Client: The target is a ferritin-like domain-containing protein from Nitrospira.

Target sequence: MQVLRAKLPASSDEHAIRRRSQAYFACLGRAETVAHHFGQIAQLDSAVCAIMWCMQHSAVGGNSMIGRLVERIRQDEARHVSISRQHAFALGLSRDDYSRLGELVRGGLTRMLENVADSFEDIGIDAGLLFARIKRGAL

Starting minibinder: MSLSPEELKEIIKELAKELSPSQAELVDELIDYIEEEFGDDGHAIYGAYAVVFIILIVLLARRQVRKRSS

This is the structural model for those sequences.
């Protein structure tokens, strides 16, 4: 059990981030089959790639250390998309199921990140454009 | 030069030291929850850690922007 910092209450934004993130990760942990599991991973990794691209092309990406980390994570996630998608289809996941998983995974991620939309705006990332990229996905 | 999930987790924990105490606790709680949900599933856990990294970076960057505005 973690040691609590009992004297510093969380803000209302932090409570919302906690609740939505926990709900999102719980949803991701409930794959019906191994094929669905890899489909979920591929869809999540694709969305992460889109986010990392936006961050790489923002003021955050201009910071040499953070910019290199963002680029590395994006490259890793791009490889993970390819691997996970191939496994899901090899295990028999239909294209329709893959698309439905995308709607769930991408929609859930968008809802979670809405809690930090202002933070994205503060660093020069148009949150509306970002969320549109996440929801569109790449098939 | 790919990162392992463990390396990404350690980067997140190191950067979280720059957050407020309540934000750092949020990050710790999310990491613990991810580990409970995904265990040793390396593909899934990397993606989940990456989402936490995104939250961390925007919170850190927002704090730095607000400091300059003050």
């Amino acid at each position: 059990m973690q040691v609590l910092r009992a004297k510093l209450p969380a803000s209302s934004d932090e409570h919302a981030i906690r609740r939505r993130s926990q709900a999102y990760f719980a949803c991701l942990g409930r794959a019906e089959t191994v094929a669905h599991h890899f489909g979920q991973i591929a869809q999540l990794d694709s969305a992460v790639c889109a986010i990392m691209w936006c961050m790489q092309h923002s003021a955050v990406g201009g910071n040499s250390m953070i910019g290199r980390l963002v680029e590395r994570i994006r490259q890793d996630e791009a490889r993970h998309v390819s691997i996970s998608r191939q496994h899901a289809f090899a295990l028999g996941l239909s294209r329709d199921d893959y698309s439905r998983l995308g709607e769930l995974v991408r929609g859930g991620l968008t809802r979670m990140l809405e809690n930090v939309a202002d933070s994205f705006e503060d660093i020069g990332i148009d949150a509306g454009l970002l969320f549109a990229r996440i929801k569109r996905g790449a098939l | 030069m790919s990162l392992s999930p463990e390396e990404l987790k350690e980067i997140i924990k190191e950067l979280a030291k720059e957050l407020s105490p309540s934000q750092a606790e949020l990050v710790d709680e999310l990491i613990d929850y991810i580990e409970e949900e995904f265990g040793d599933d390396g593909h899934a856990i990397y993606g989940a850690y990456a989402v936490v990294f995104i939250i961390l970076i925007v919170l850190l960057a927002r704090r730095q922007v607000r400091k300059r505005s003050s």

Consultant: All the structures and binding effects here are computed predictions, not laboratory measurements.

Client: Would changing the binder's glutamine 23 to arginine, glutamate 37 to aspartate and valine 51 to glutamine help or hurt?

Consultant: Hurt, and badly, the prediction says. Binder Val51 rests against the target's Phe25, Leu109 and Met112; glutamine leaves the latter two and hydrogen-bonds to target Tyr24. Binder Arg23 stays against target Glu14, and Asp37 gains a salt bridge to target Arg30. An amide in oily surroundings may be costly, but the three effects can't be separated.

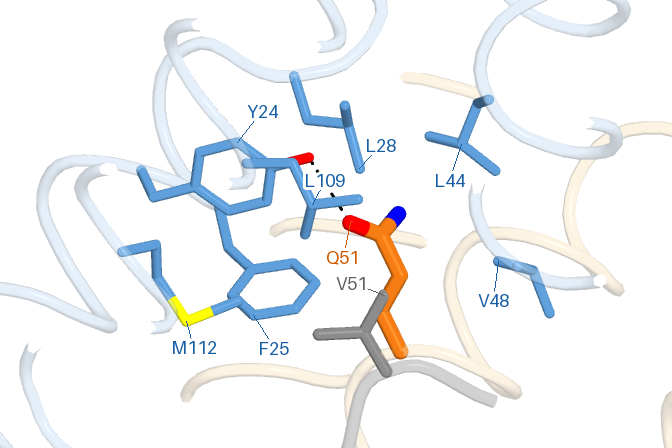
Valine 51 to glutamine, with the old side chain gray, the new one orange, and target residues including Tyr24, Phe25 and Met112 blue. Dashes in these pictures mark polar contacts in a single prediction; only those that persist from model to model count as bonds in the text.

Client: True or false: alanine 44 to methionine strengthens binding.

Consultant: True, predicted binding improves. On the binder's third helix, alanine touches target Ile41, while methionine also reaches target His37. The longer, flexible side chain probably fills spare room. This variant becomes the current lead.

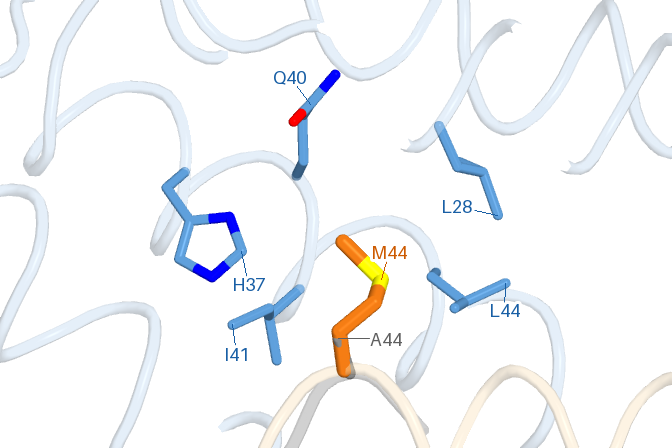
Alanine 44 to methionine, near target Leu28, His37 and Ile41.

Client: Tell me if glutamate 29 to aspartate, leucine 30 to phenylalanine and tyrosine 33 to tryptophan compromise binding.

Consultant: Yes, modelled binding is compromised. Binder Asp29 keeps the salt bridge to target Arg18, and both larger side chains touch more of the target. However, binder Leu26 loses target Ile17, and binder Val52 loses target Phe25. Extra bulk on the second helix may disturb the surrounding fit.

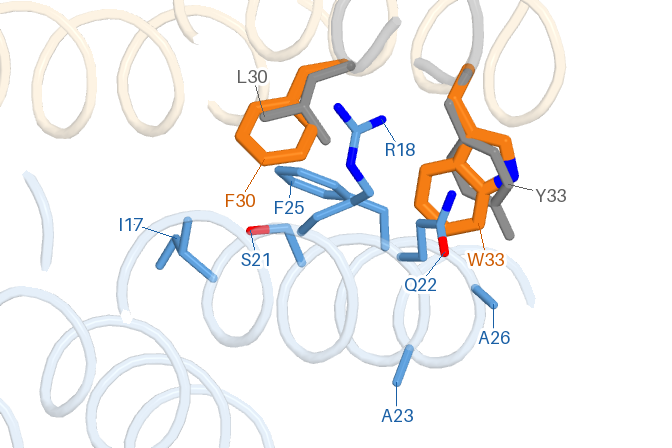
Tyrosine 33 to tryptophan and leucine 30 to phenylalanine, with target Arg18, Ser21, Gln22 and Phe25.

Client: Would phenylalanine 38 to aspartate help or hurt?

Consultant: It is predicted to hurt. The binder's ring lies against the target's Phe25, Leu28 and Gly29, whereas aspartate finds no lasting contact. A short, charged group seems a poor replacement on this nonpolar patch.

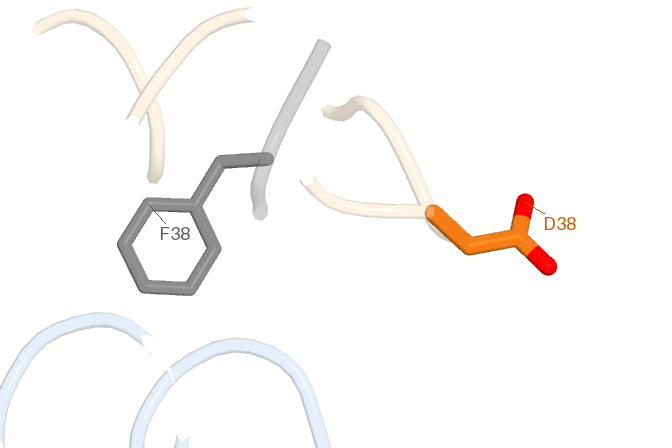
Phenylalanine 38 to aspartate, with the old binder laid onto the new pose and no target residue near enough to draw.

Client: True or false: phenylalanine 38 to leucine, alanine 50 to aspartate and arginine 62 to lysine strengthen binding.

Consultant: False; computed binding gets weaker. Binder Leu38 only grazes the patch the ring covers, and Asp50 brings negative charge close to the target's Asp45 and Glu77. Binder Lys62 lacks arginine's salt bridge to target Asp13 and hydrogen bond to target Ser119. Any of these could contribute.

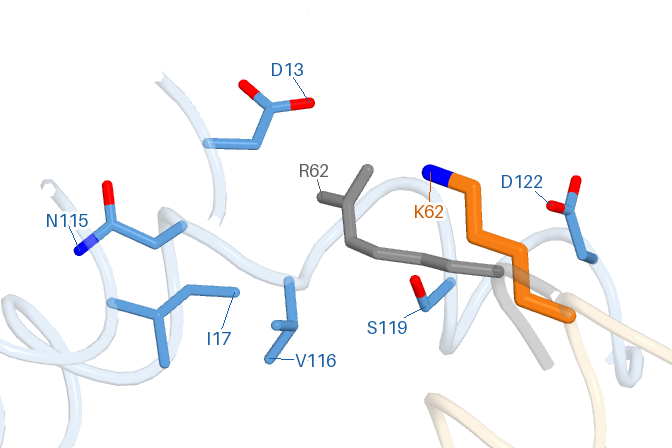
Arginine 62 to lysine, near target Asp13, Ser119 and Asp122.

Client: Tell me if aspartate 41 to asparagine compromises binding.

Consultant: Yes, predicted binding weakens. Either residue in this binder loop hydrogen-bonds to target His37, so the contacts don't explain it. Perhaps a negatively charged partner suits that histidine better.

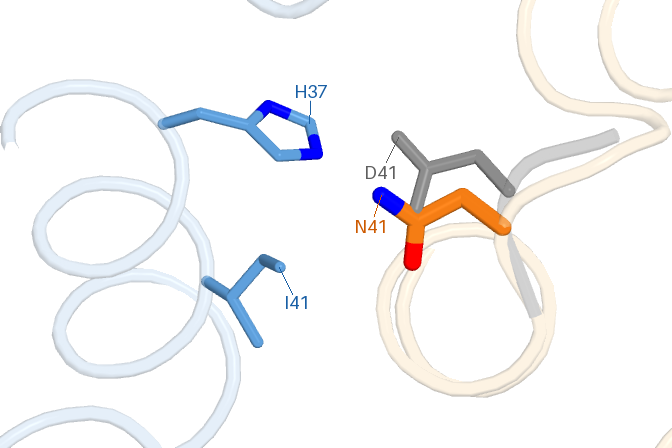
Aspartate 41 to asparagine, beside target His37 and Ile41.

Client: Would methionine 44 to alanine, valine 51 to leucine and isoleucine 57 to leucine help or hurt?

Consultant: Hurt severely, by prediction. No reliable pose emerges, so the new contacts are unknown. In the current lead, Val51 meets target Phe25, Leu109 and Met112, and Ile57 meets target Met55, Val60 and Ile66. Since the starting binder docks with Ala44, I suspect one or both leucines have an unsuitable shape.

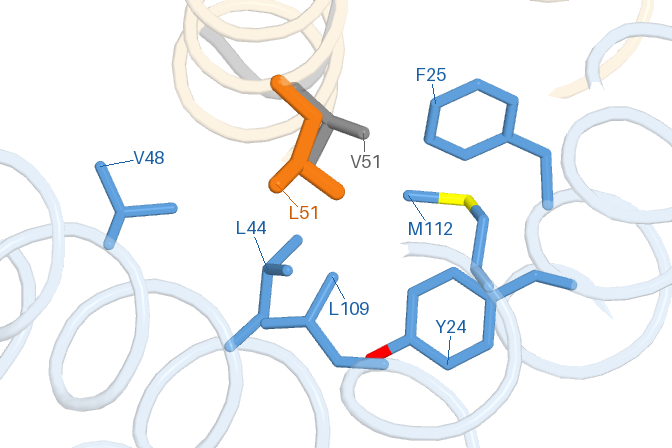
Valine 51 to leucine, with target Phe25, Leu109 and Met112.

Client: True or false: leucine 3 to valine strengthens binding.

Consultant: False; expected binding gets much weaker. Both versions of the binder lean on target Arg72 and make a backbone hydrogen bond to target Asp76. The contacts leave this large drop unexplained.

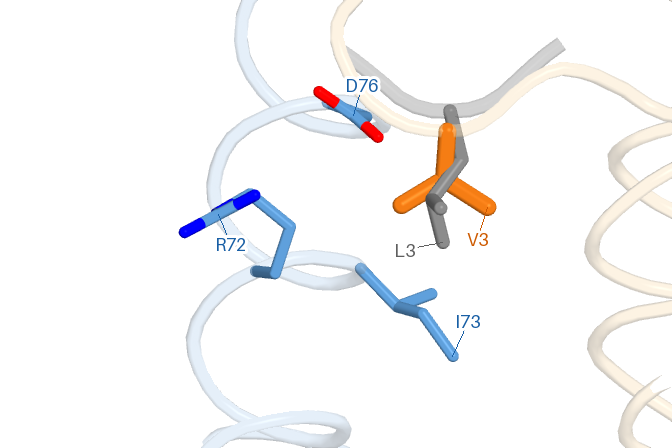
Leucine 3 to valine, near target Arg72, Ile73 and Asp76.

Client: Tell me if glutamine 23 to tyrosine compromises binding.

Consultant: Yes, modelled binding suffers greatly. Tyrosine touches target Glu14 just as glutamine does. Elsewhere, binder Ile54 loses target Phe120 and binder Leu3 gains target Ile73, but these shifts hardly account for the size of the loss.

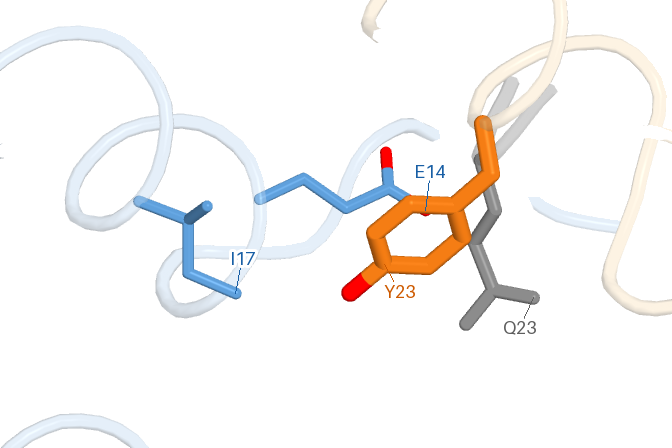
Glutamine 23 to tyrosine, beside target Glu14 and Ile17.

Client: Would serine 22 to lysine, glutamate 29 to aspartate and isoleucine 57 to alanine help or hurt?

Consultant: Help, according to the prediction. The contacts don't show why: binder Lys22 gives up serine's hydrogen bond to target Glu14, Asp29 preserves the bridge to target Arg18, and Ala57 merely brushes the target's Met55, Val60 and Ile66. No single substitution can take the credit, and all three enter the current lead.

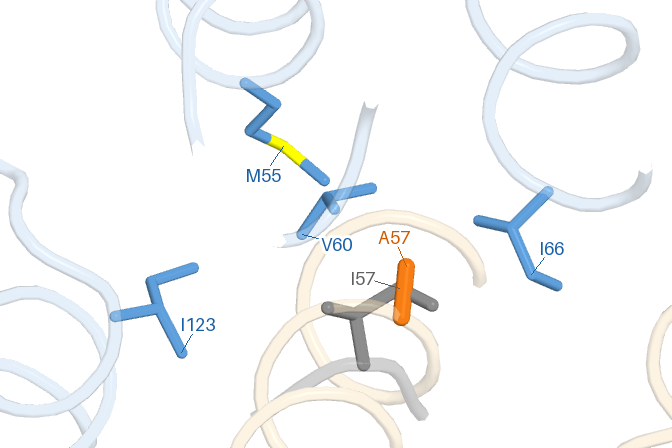
Isoleucine 57 to alanine, with target Met55, Val60 and Ile66.

Client: True or false: aspartate 41 to asparagine, methionine 44 to arginine and arginine 62 to alanine strengthen binding.

Consultant: False; predicted binding declines. Neither Asn41 nor Arg44 of the binder holds a stable contact, giving up the hydrogen bond to target His37 and methionine's fit against target Leu28, His37 and Ile41. Binder Ala62 also loses the hydrogen bond to target Ser119 and the salt bridge that arginine now makes with target Asp122.

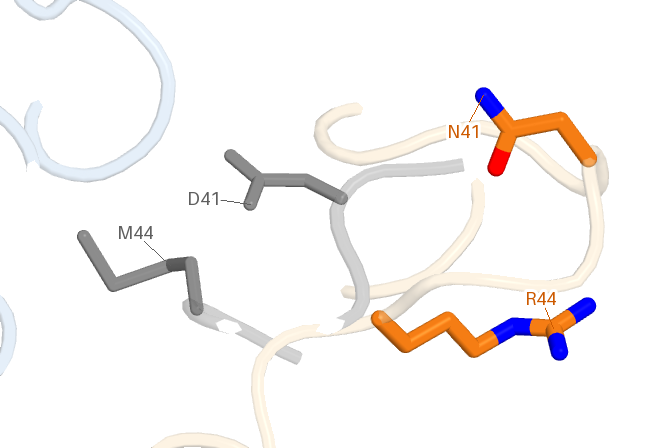
Methionine 44 to arginine and aspartate 41 to asparagine, with the old binder laid onto the new pose and no target residue within drawing range.

Client: Tell me if alanine 50 to glycine, isoleucine 55 to threonine and alanine 57 to glutamate compromise binding.

Consultant: Yes, computed binding falls sharply, and the pose is too uncertain to read. In the current lead, Ala50 touches target Val48 and Ile55 touches target Ile17. Glycine may loosen the helix, while threonine and glutamate may be too polar for their neighbours.

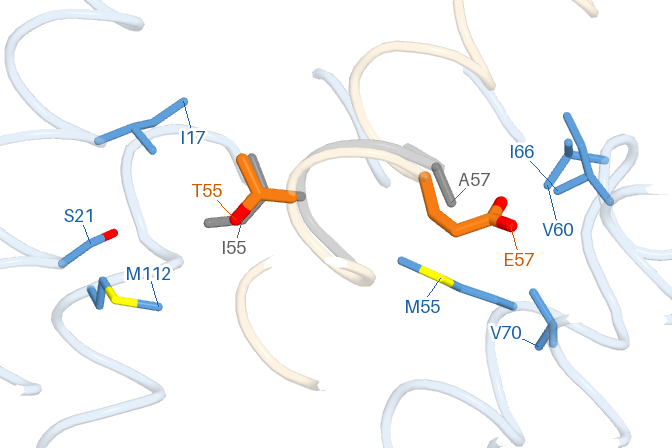
Alanine 57 to glutamate and isoleucine 55 to threonine, with target Ile17, Met55, Val60 and Ile66.

Client: Would leucine 30 to arginine, glutamate 37 to alanine and alanine 57 to arginine help or hurt?

Consultant: They are expected to hurt a great deal. Binder Arg30 loses leucine's snug contact with target Ser21, and position 37 stays peripheral. Binder Arg57 does reach the target's Met55, Val60 and Ile66, but placing charge against these oily residues may cost more than the contact returns.

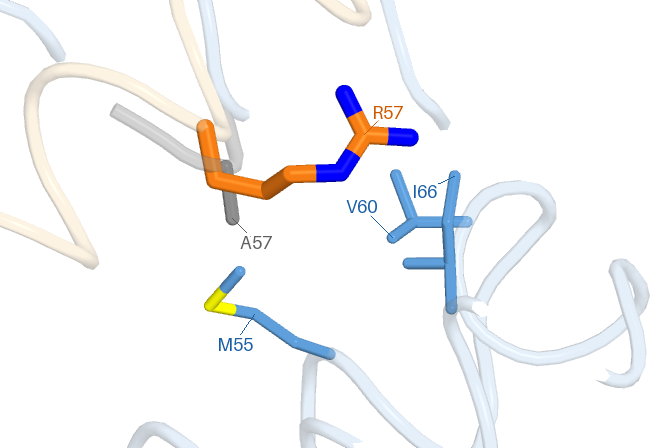
Alanine 57 to arginine, near target Met55, Val60 and Ile66.

Client: True or false: glutamine 23 to arginine, on its own, strengthens binding.

Consultant: False; modelled binding gets weaker. Glutamine sits against target Glu14, while arginine only skims it and forms no salt bridge. Binder Val51 also loses target Phe25. An opposite charge nearby doesn't guarantee a pairing.

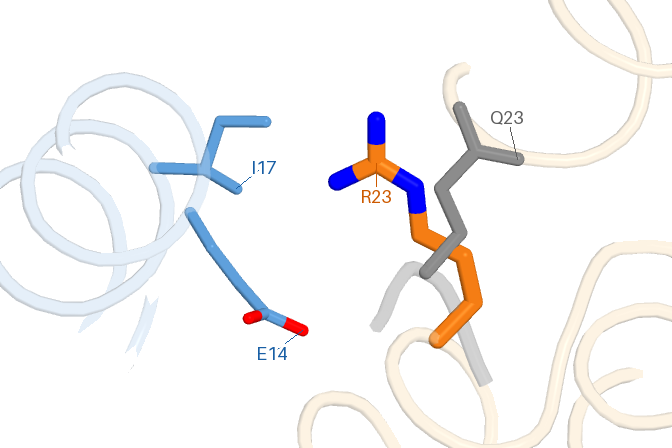
Glutamine 23 to arginine, beside target Glu14 and Ile17.

Client: Tell me if methionine 1 to asparagine, serine 2 to glutamate and alanine 61 to threonine compromise binding.

Consultant: They don't; they strengthen predicted binding. Binder Asn1 adds a hydrogen bond to target Arg72 alongside the backbone one. Where serine scarcely reaches, binder Glu2 forms a salt bridge with target Arg79 and a hydrogen bond with target His80, despite the like charge of target Asp76. Binder Thr61 keeps target Ile123 and adds target Ala59 and Val60. Either end could supply the gain, and all three join the current lead.

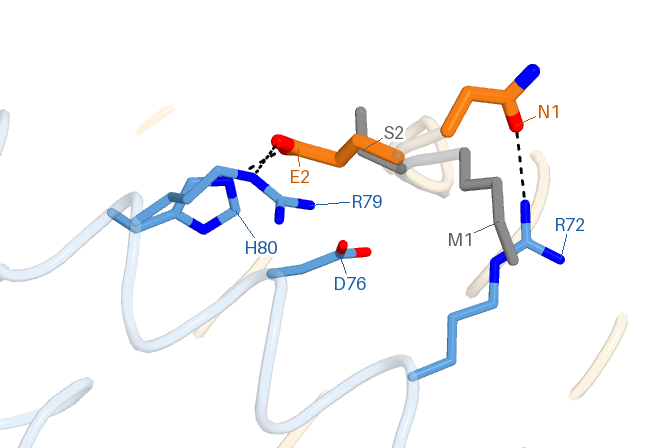
Serine 2 to glutamate and methionine 1 to asparagine, with target Arg72, Asp76, Arg79 and His80.

Client: Would tyrosine 33 to phenylalanine, glycine 47 to serine and alanine 50 to serine help or hurt?

Consultant: Neither, really, in the prediction. Binder Phe33 keeps target Gln22 and Phe25, suggesting the hydroxyl is dispensable. Binder Ser47 and Ser50 gain hydrogen bonds to target Asp45 and Glu77 respectively, which may only repay the cost of shedding water. The current lead stays.

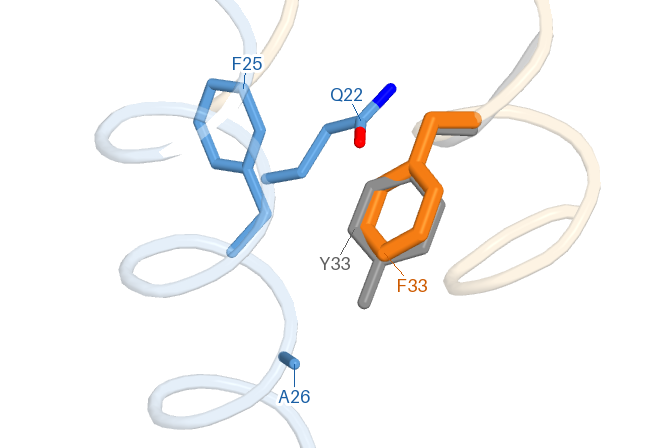
Tyrosine 33 to phenylalanine, near target Gln22, Phe25 and Ala26.

Client: Which design comes out best overall?

Consultant: The current lead, predicted to bind far better than the start, with a confidently modelled interface. It carries Asn1, Glu2, Lys22, Asp29, Met44, Ala57 and Thr61.

Final sequence: NELSPEELKEIIKELAKELSPKQAELVDDLIDYIEEEFGDDGHMIYGAYAVVFIILAVLLTRRQVRKRSS

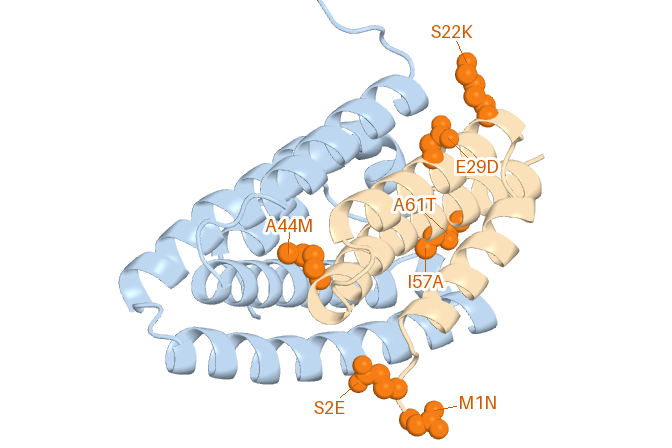
The whole final complex, with the target pale blue, the binder pale orange and side chains that differ from the start as orange spheres.

Client: What does this target want from a binder?

Consultant: The predictions favor a closely fitted nonpolar core. Binder rings at 33 and 38, along with Val51, gather around target Phe25. Methionine at 44, the only gain isolated to one substitution, covers target Leu28, His37 and Ile41. Binder Tyr46, Phe53, Ile54 and Val58 extend the interface, though no variant tests them.

Around that core, they favor keeping the binder's Leu3, Gln23 and Asp41. With less certainty, because the substitutions come in groups, they support Asn1 and Glu2 facing the target's arginines, an acid at 29, threonine at 61 and arginine at 62.

They argue against aspartate at binder position 38 and tyrosine or arginine at 23. The grouped variants also caution against charge at 44, 50 or 57, extra bulk at 30, and replacing Val51. Added contacts alone don't reliably improve predicted binding; a side chain apparently has to match its site in both shape and polarity.